Target: SPRY domain-containing protein 7-like isoform X1, from Gordionus sp. m RMFG-2023

Target sequence, possibly a single domain: MLNSFKYCWCKYNEFPKEELLCPVYLDTHFMGDDAIIIKNGQRLCGKGGALCNAPILQDKAYFEFVIQQSGKWSVGLSSRNINLNKTPLGNSENWVLKENGKIYNNNEIKGILPEVPGEGHIYGISYDHVELLFYKNGNQIENLSIKGLKGILYPLFFVNEGAIIDVHFNNFVFPAPFGYKQIMIEQSLL

Starting minibinder: MPRKYTDEEIDAAWEDFKERLEERGIPVDEAAKEAFLEVIKDYPADQYEKLFRAFLIYLGLLGLAQ

Modelled complex:
């Protein structure tokens, strides 16, 4: 019953400097010109996109995000072949959920959330190289699975029109789905 | 691994950024300094001009620059 909120505070202020693993965060080297990254690589604001500093190469990966402020936004997976200054269209290089609750790839709608995303809810995305699954407040969204993803893919985040996104790459509010783990750089090196 | 700013570099950057804000007619107050300290934590030392751009845009988002 008792959650780990007591320890969540500590993770943002101080973490051991002797890290055996590189931390995962929104990367200032893979971001749009008018985007802003703050909160230790965990908040995206301004206008534009950013990629996570690591691709998903492990068997089963999970991350959470929160819409801290509404606007135009996209969240999903993308190859590095993306213009982070432009709203992702869900072309052949990326698979994106947008603020309208629709998931795009190949310039087509591939899925629709049962409810349009809202502020303050915690969304999750899992990927196992077979399917992309979505979660709201720790519960898998049923009857929604995006397949056909290919290539080396990075978590992608895009904001415009006042949108602000927080991303949780670790210390999740809700437990990761069984068998899924936070994104790990160490696994891509082994 | 991108190198972060030292405390001395942070102080120097703030003095430089204050001057740049004054040149633009943007108020230099405690809120502006707090925004600067928040943004600089996320940018490596070799992205100095990107840091200033992000800071300036962030001030605009906070309603501290027009």
């Amino acid at each position: 019953m008792l959650n780990s909120f007591k320890y969540c505070w500590c993770k943002y202020n101080e973490f051991p400097k002797e890290e055996l693993l590189c931390p995962v965060y929104l990367d200032t080297h893979f971001m749009g010109d008018d985007a802003i990254i703050i909160k230790n690589g965990q908040r995206l604001c301004g206008k534009g996109g950013a990629l996570c500093n690591a691709p998903i190469l492990q068997d089963k990966a999970y991350f959470e995000f929160v819409i801290q402020q509404s606007g135009k936004w996209s969240v999903g997976l993308s190859s590095r072949n993306i213009n982070l200054n432009k709203t992702p269209l869900g072309n052949s290089e990326n698979w994106v959920l947008k603020e309208n609750g629709k998931i795009y790839n190949n310039n087509e709608i591939k899925g629709i959330l049962p409810e349009v995303p809202g502020e303050g809810h915690i969304y999750g995305i899992s990927y196992d190289h077979v399917e992309l699954l979505f979660y709201k407040n720790g519960n898998q969204i049923e009857n929604l699975s995006i397949k056909g993803l290919k290539g080396i893919l990075y978590p992608l985040f895009f904001v415009n029109e006042g949108a602000i996104i927080d991303v949780h790459f670790n210390n999740f509010v809700f437990p990761a789905p069984f068998g899924y783990k936070q994104i790990m750089i160490e696994q891509s090196l082994l | 691994m991108p190198r972060k700013y030292t405390d001395e570099e942070i102080d120097a950057a703030w003095e430089d950024f204050k001057e740049r804000l004054e040149e633009r007619g943007i108020p230099v107050d405690e809120a502006a300094k707090e925004a600067f300290l928040e943004v600089i934590k996320d940018y490596p030392a070799d992205q100095y001009e990107k840091l200033f751009r992000a800071f300036l845009i962030y001030l605009g988002l906070l309603g501290l620059a027009q």

All structures and outcomes here were computed, and none was checked by experiment.

## Trial 1: Pro44 and Leu61

The binder received methionine in place of Pro44 and isoleucine in place of Leu61. The loop proline had only grazed the target's Thr28 and His29, and the leucine, in helix 3, had brushed its Ile36, Cys45 and Gly46. The modelled interface deteriorated sharply, and the binder could not be placed reliably. Lost loop rigidity or an awkward branched side chain in the helix might have been responsible, but the changes were not separated.

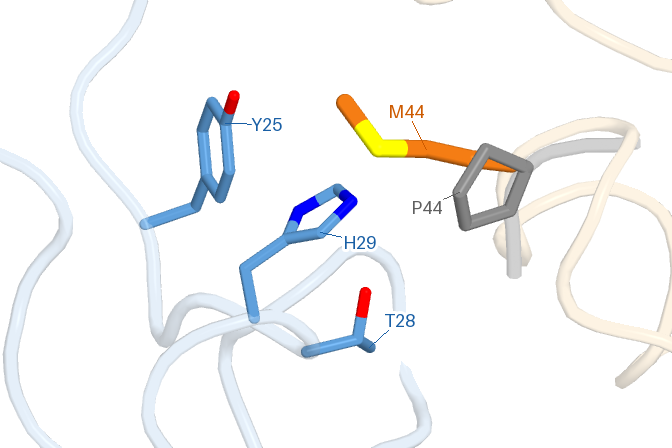
Methionine (orange) in place of the binder's Pro44 (gray), overlaid on the earlier pose near the target's Tyr25, Thr28 and His29 (blue). In every panel, a dashed line is a polar contact in that particular model; a bond that most other predictions lack is treated as absent in the text.

## Trial 2: Gln47

Aspartate went in place of the binder's Gln47, a loop residue that lay against the target's Thr28 and His29 and hydrogen-bonded to both the side chain and backbone of Thr28. A large deterioration of the modelled interface followed. Asp47 made no lasting contact, probably because it is shorter and lacks glutamine's amide donor. The binder's Pro44 and Asp46 engaged the target's His29 instead, while its Tyr58 lost contact with the target's Ile36.

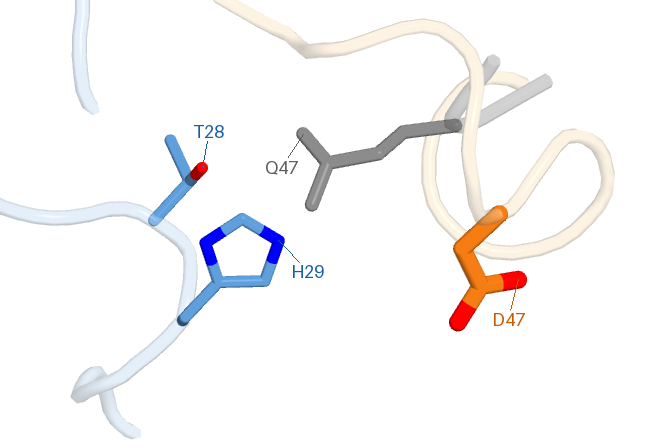
Aspartate in place of the binder's Gln47, with the target's Thr28 and His29.

## Trial 3: Glu38 and Ile57

This trial put arginine in place of Glu38, in binder helix 2, and valine in place of Ile57, in helix 3. The glutamate had formed a salt bridge with the target's Lys39, and the isoleucine had rested on its Asp34 and Ile36. The modelled interface deteriorated greatly, leaving no dependable pose. Arginine could have repelled Lys39, though a contribution from the smaller valine could not be excluded.

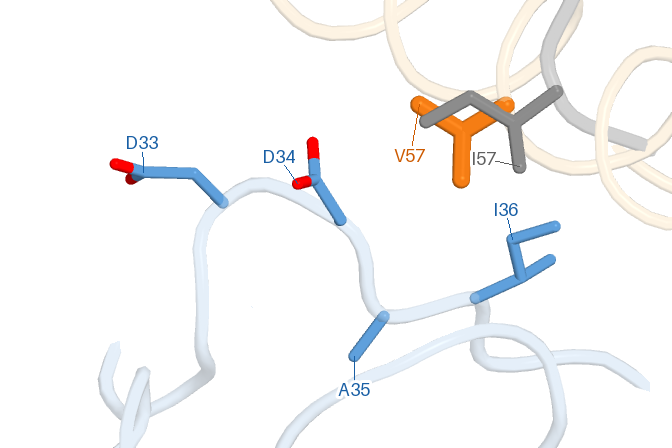
Valine in place of the binder's Ile57, overlaid on the earlier pose beside target residues Asp33 to Ile36.

## Trial 4: Ala54

Glutamate was tried in place of Ala54, a residue of binder helix 3 in faint contact with the target's Ile36. With it the modelled interface deteriorated severely, and the binder's position became uncertain. The small methyl group probably let the helix lie close to the target, where a longer, charged side chain would be crowded against a nonpolar surface.

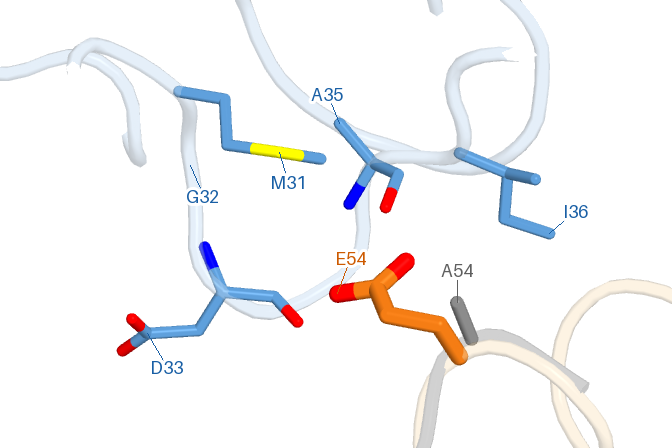
Glutamate in place of the binder's Ala54, overlaid on the earlier pose near the target's Met31, Asp33 and Ile36.

## Trial 5: Gln47

The binder took methionine in place of Gln47, its hydrogen-bonding partner for the target's Thr28. The modelled interface deteriorated, though less than with aspartate. Met47 still lay against the target's Thr28 and His29, but the hydrogen bonds were gone. Together the two substitutions suggested that glutamine's length supplied packing and its amide added a polar grip.

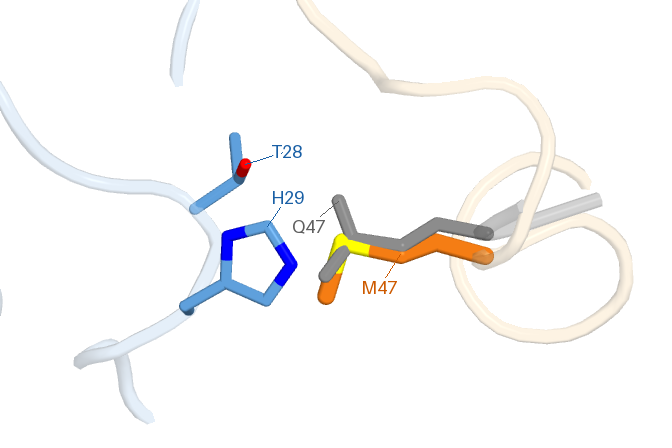
Methionine in place of the binder's Gln47, with the target's Thr28 and His29.

## Trial 6: Arg53

The change was tyrosine in place of Arg53. From binder helix 3, the arginine had made a hydrogen bond to the backbone of the target's Asp33 and a salt bridge with its Asp34. The modelled interface deteriorated drastically, and no trustworthy pose emerged. A flexible, positive side chain probably suited this acidic loop much better than a neutral ring.

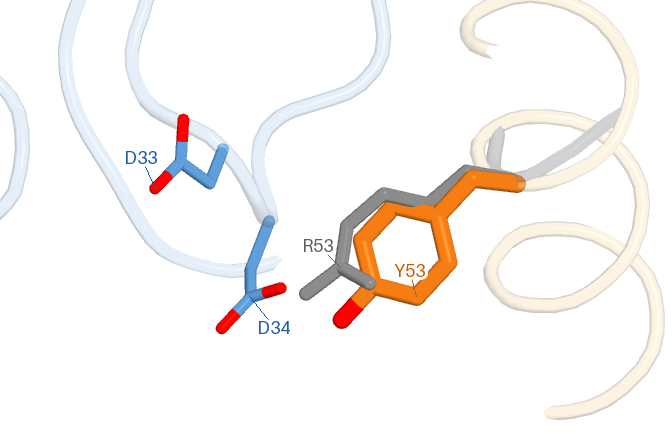
Tyrosine in place of the binder's Arg53, overlaid on the earlier pose beside the target's Asp33 and Asp34.

## Trial 7: Leu61

Tyrosine was introduced in place of the binder's Leu61, which had lightly touched the target's Ile36, Cys45 and Gly46. The result was a steep deterioration in the modelled interface. Tyr61 settled against the target's Cys45 and Ile164, and the binder as a whole shifted. The ring may have been too bulky for the original arrangement.

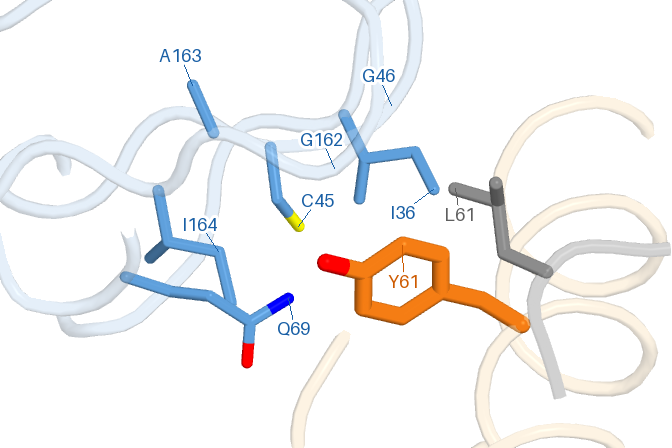
Tyrosine in place of the binder's Leu61, among target residues including Ile36, Cys45 and Ile164.

## Trial 8: Arg53 and Leu61

Tyrosine in place of the binder's Arg53 was combined with methionine in place of its Leu61. The old residues had met the target at Asp33 and Asp34, and more loosely around Cys45, respectively. The modelled interface deteriorated heavily, with no convincing placement of the binder. Tyr53 had done the same alone, so little could be learned about methionine.

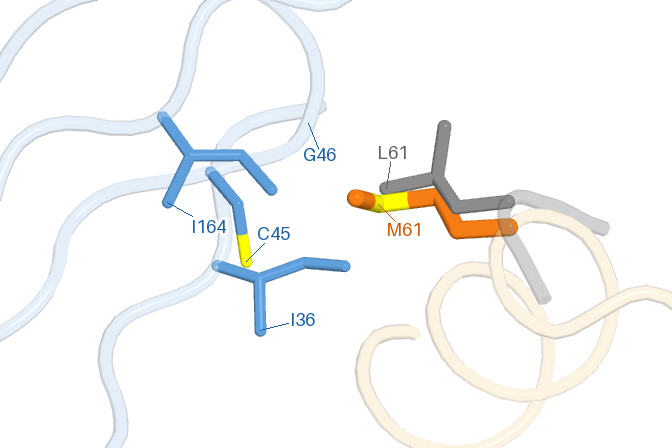
Methionine in place of the binder's Leu61, with the target's Ile36, Cys45, Gly46 and Ile164.

## Trial 9: Asp42 and Ile57

The binder was given serine in place of Asp42 and asparagine in place of Ile57. The aspartate, in helix 2, had pressed against the target's Ile37, Ile38 and Asn40 and hydrogen-bonded to the backbone of Lys39, Asn40 and Gly41. The isoleucine had lain on the target's Asp34 and Ile36.

The modelled interface improved, and this variant replaced the starting design as the incumbent. Ser42 hydrogen-bonded to the backbone of the target's Ile38, Asn40 and Gly41, while Asn57 kept the contact with Ile36. The binder's Val39 and Tyr43 gained packing on the target's Ile38 and Ile37, respectively. A small, neutral hydroxyl may have let helix 2 sit closer, but neither change was tested alone.

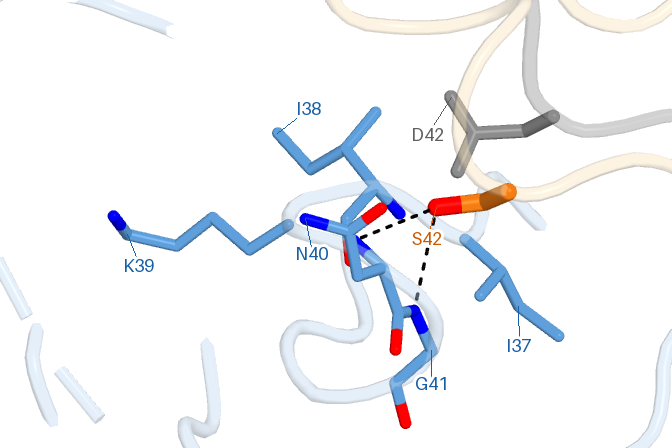
Serine in place of the binder's Asp42, with target residues Ile37 to Gly41.

## Trial 10: Tyr58

Glutamate was put in place of Tyr58, in binder helix 3, which in the incumbent covered the target's Ile36, Ile38 and Cys45. The modelled interface deteriorated markedly, and the pose could no longer be trusted. The likely cause was the exchange of a broad ring for a charge over a hydrophobic patch.

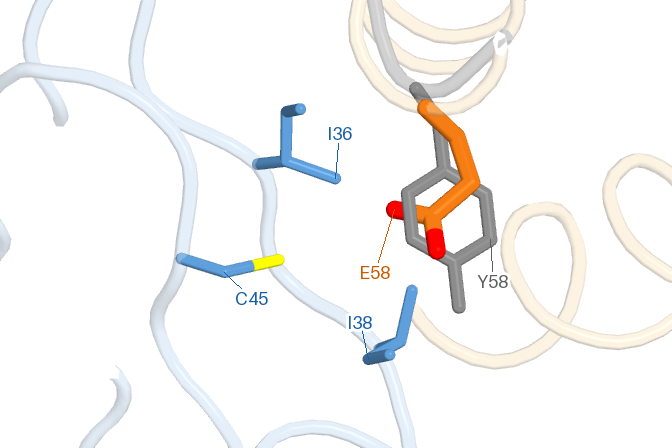
Glutamate in place of the binder's Tyr58, overlaid on the earlier pose by the target's Ile36, Ile38 and Cys45.

## Trial 11: Lys41

This trial placed proline in binder helix 2 in place of Lys41, which had only skimmed the target's Glu14 and Asn40. The modelled interface improved, and Pro41 joined Ser42 and Asn57 in the incumbent. The proline just brushed the target's Asn40, and Ser42 stopped packing against the target's Ile38. These contacts did not explain the gain, although proline may have steadied the backbone next to the serine.

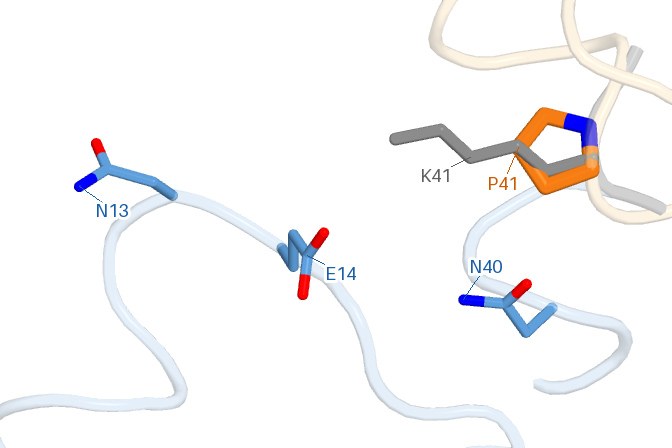
Proline in place of the binder's Lys41, with the target's Asn13, Glu14 and Asn40.

## Trial 12: Ser42 and Gln47

The changes to the binder were phenylalanine in place of Ser42 and threonine in place of Gln47. The serine had touched the target's Ile37 and hydrogen-bonded to the backbone of Asn40 and Gly41, while the glutamine had held its Thr28 and His29. Deterioration of the modelled interface was severe, and no reliable pose remained. Phenylalanine could have crowded the target's loop, and threonine may have fallen short of Thr28. Either might have sufficed.

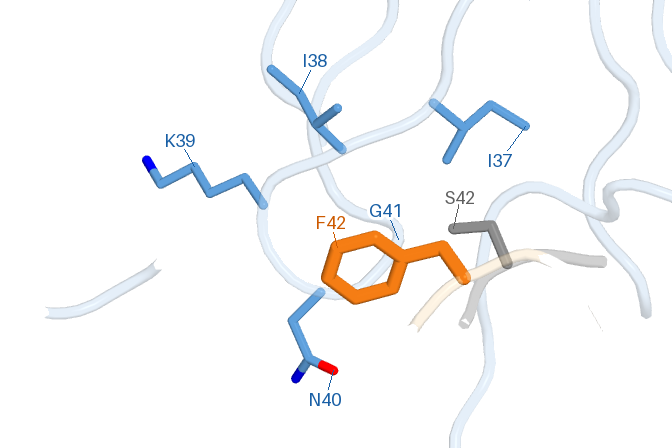
Phenylalanine in place of the binder's Ser42, with target residues Ile37 to Gly41.

## Trial 13: Gly60

Lysine went in place of Gly60, a position in binder helix 3 with no sustained target contact. The modelled interface improved, and the change was carried into the incumbent. Lys60 made no sustained contact either, so any benefit was presumably indirect. Lysine favors a helix more than glycine does, and may have firmed up the segment bearing the binder's Tyr58 and Leu61.

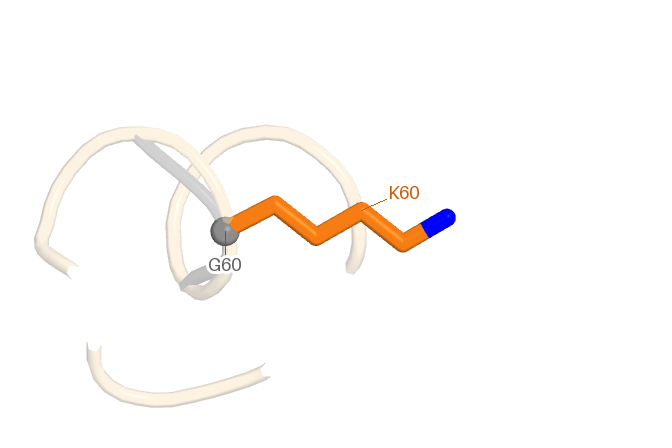
Lysine in place of the binder's Gly60, with no target residue near enough to be drawn.

## Trial 14: Pro2 and Ser42

The binder received asparagine in place of Pro2 and alanine in place of Ser42. The proline had grazed the target's Tyr25, and the serine had hydrogen-bonded to the backbone of its Asn40 and Gly41. The modelled interface deteriorated by a wide margin. Asn2 gained a hydrogen bond to Tyr25, whereas Ala42 merely rested on Ile37 and Asn40, and the binder's Tyr43 lost its packing on the target's Ile37. The missing hydroxyl was a plausible cause, though it was not isolated.

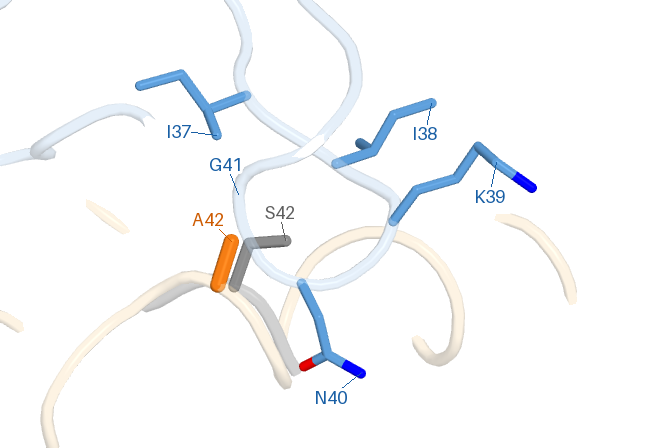
Alanine in place of the binder's Ser42, with target residues Ile37 to Gly41.

## Trial 15: Met1

Tryptophan was tried in place of the binder's Met1, which lay against the target's Tyr25. The modelled interface stayed essentially level, and the incumbent was kept. Trp1 reached the target's Leu21 as well as Tyr25, and the salt bridge between binder Glu38 and target Lys39 reappeared. Extra contact at a presumably mobile chain end seemed to count for little.

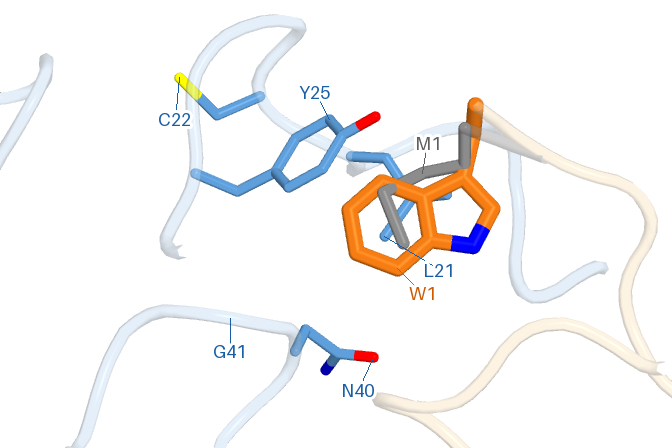
Tryptophan in place of the binder's Met1, with the old binder overlaid on the new pose near the target's Leu21 and Tyr25.

## Trial 16: Pro44 and Tyr58

This trial put threonine in place of the binder's Pro44 and methionine in place of its Tyr58. The proline had brushed the target's Thr28 and His29, and the tyrosine had covered its Ile36, Ile38 and Cys45. The modelled interface deteriorated. Thr44 only grazed His29, while Met58 met the target's Tyr7, Ile36 and Ile38. Both Met58 and the binder's Leu61 were now off Cys45, although the binder's Glu38 gained contacts with the target's Cys8, Ile38 and Lys39. Poorer coverage of the hydrophobic patch or a looser loop could have explained the loss.

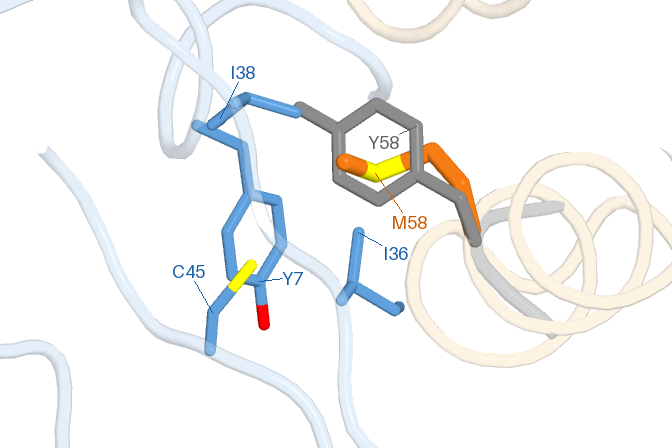
Methionine in place of the binder's Tyr58, with the old binder overlaid on the new pose by the target's Tyr7, Ile36, Ile38 and Cys45.

## The final design

The best design was the incumbent from trial 13, carrying Pro41, Ser42, Asn57 and Lys60. Its modelled interface was predicted with confidence and had improved greatly over the start.

Final sequence: MPRKYTDEEIDAAWEDFKERLEERGIPVDEAAKEAFLEVIPSYPADQYEKLFRAFLNYLKLLGLAQ

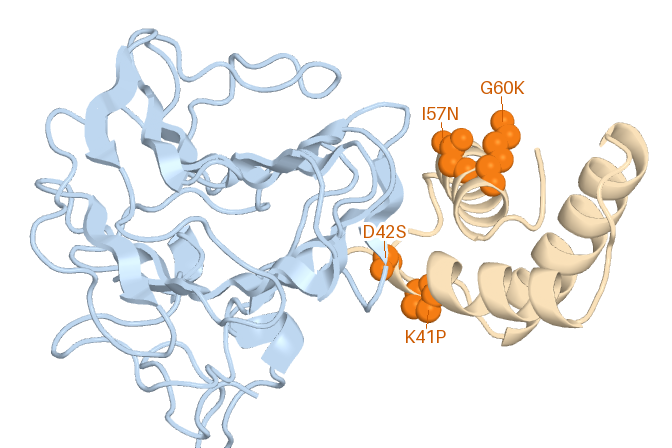
The final complex, with the target in pale blue, the binder in pale orange and the side chains that differ from the start as orange spheres.

## What the target wants

The predictions favored nonpolar cover for the target's Ile36, Ile38 and Cys45, supplied by the binder's Tyr58, Leu61 and Val39, with Asn57 also resting on Ile36. They disfavored glutamate at binder positions 54 and 58, and tyrosine at 61.

Around that patch, they favored specific polar partners. At binder position 42, a small hydrogen-bonding residue, serine, suited the backbone of the target's Asn40 and Gly41. Gln47 suited the target's Thr28 better than aspartate or methionine, and Arg53 suited the acidic loop at Asp33 far better than tyrosine. The binder's Tyr43 spanned the target's Thr28, Met31 and Ile37, and its Lys50 met Thr28 and Met31, though neither was varied.

The predictions also favored Pro41 and Lys60, which scarcely met the target and may have helped by shaping the binder. A larger side chain at the binder's N terminus brought no predicted gain.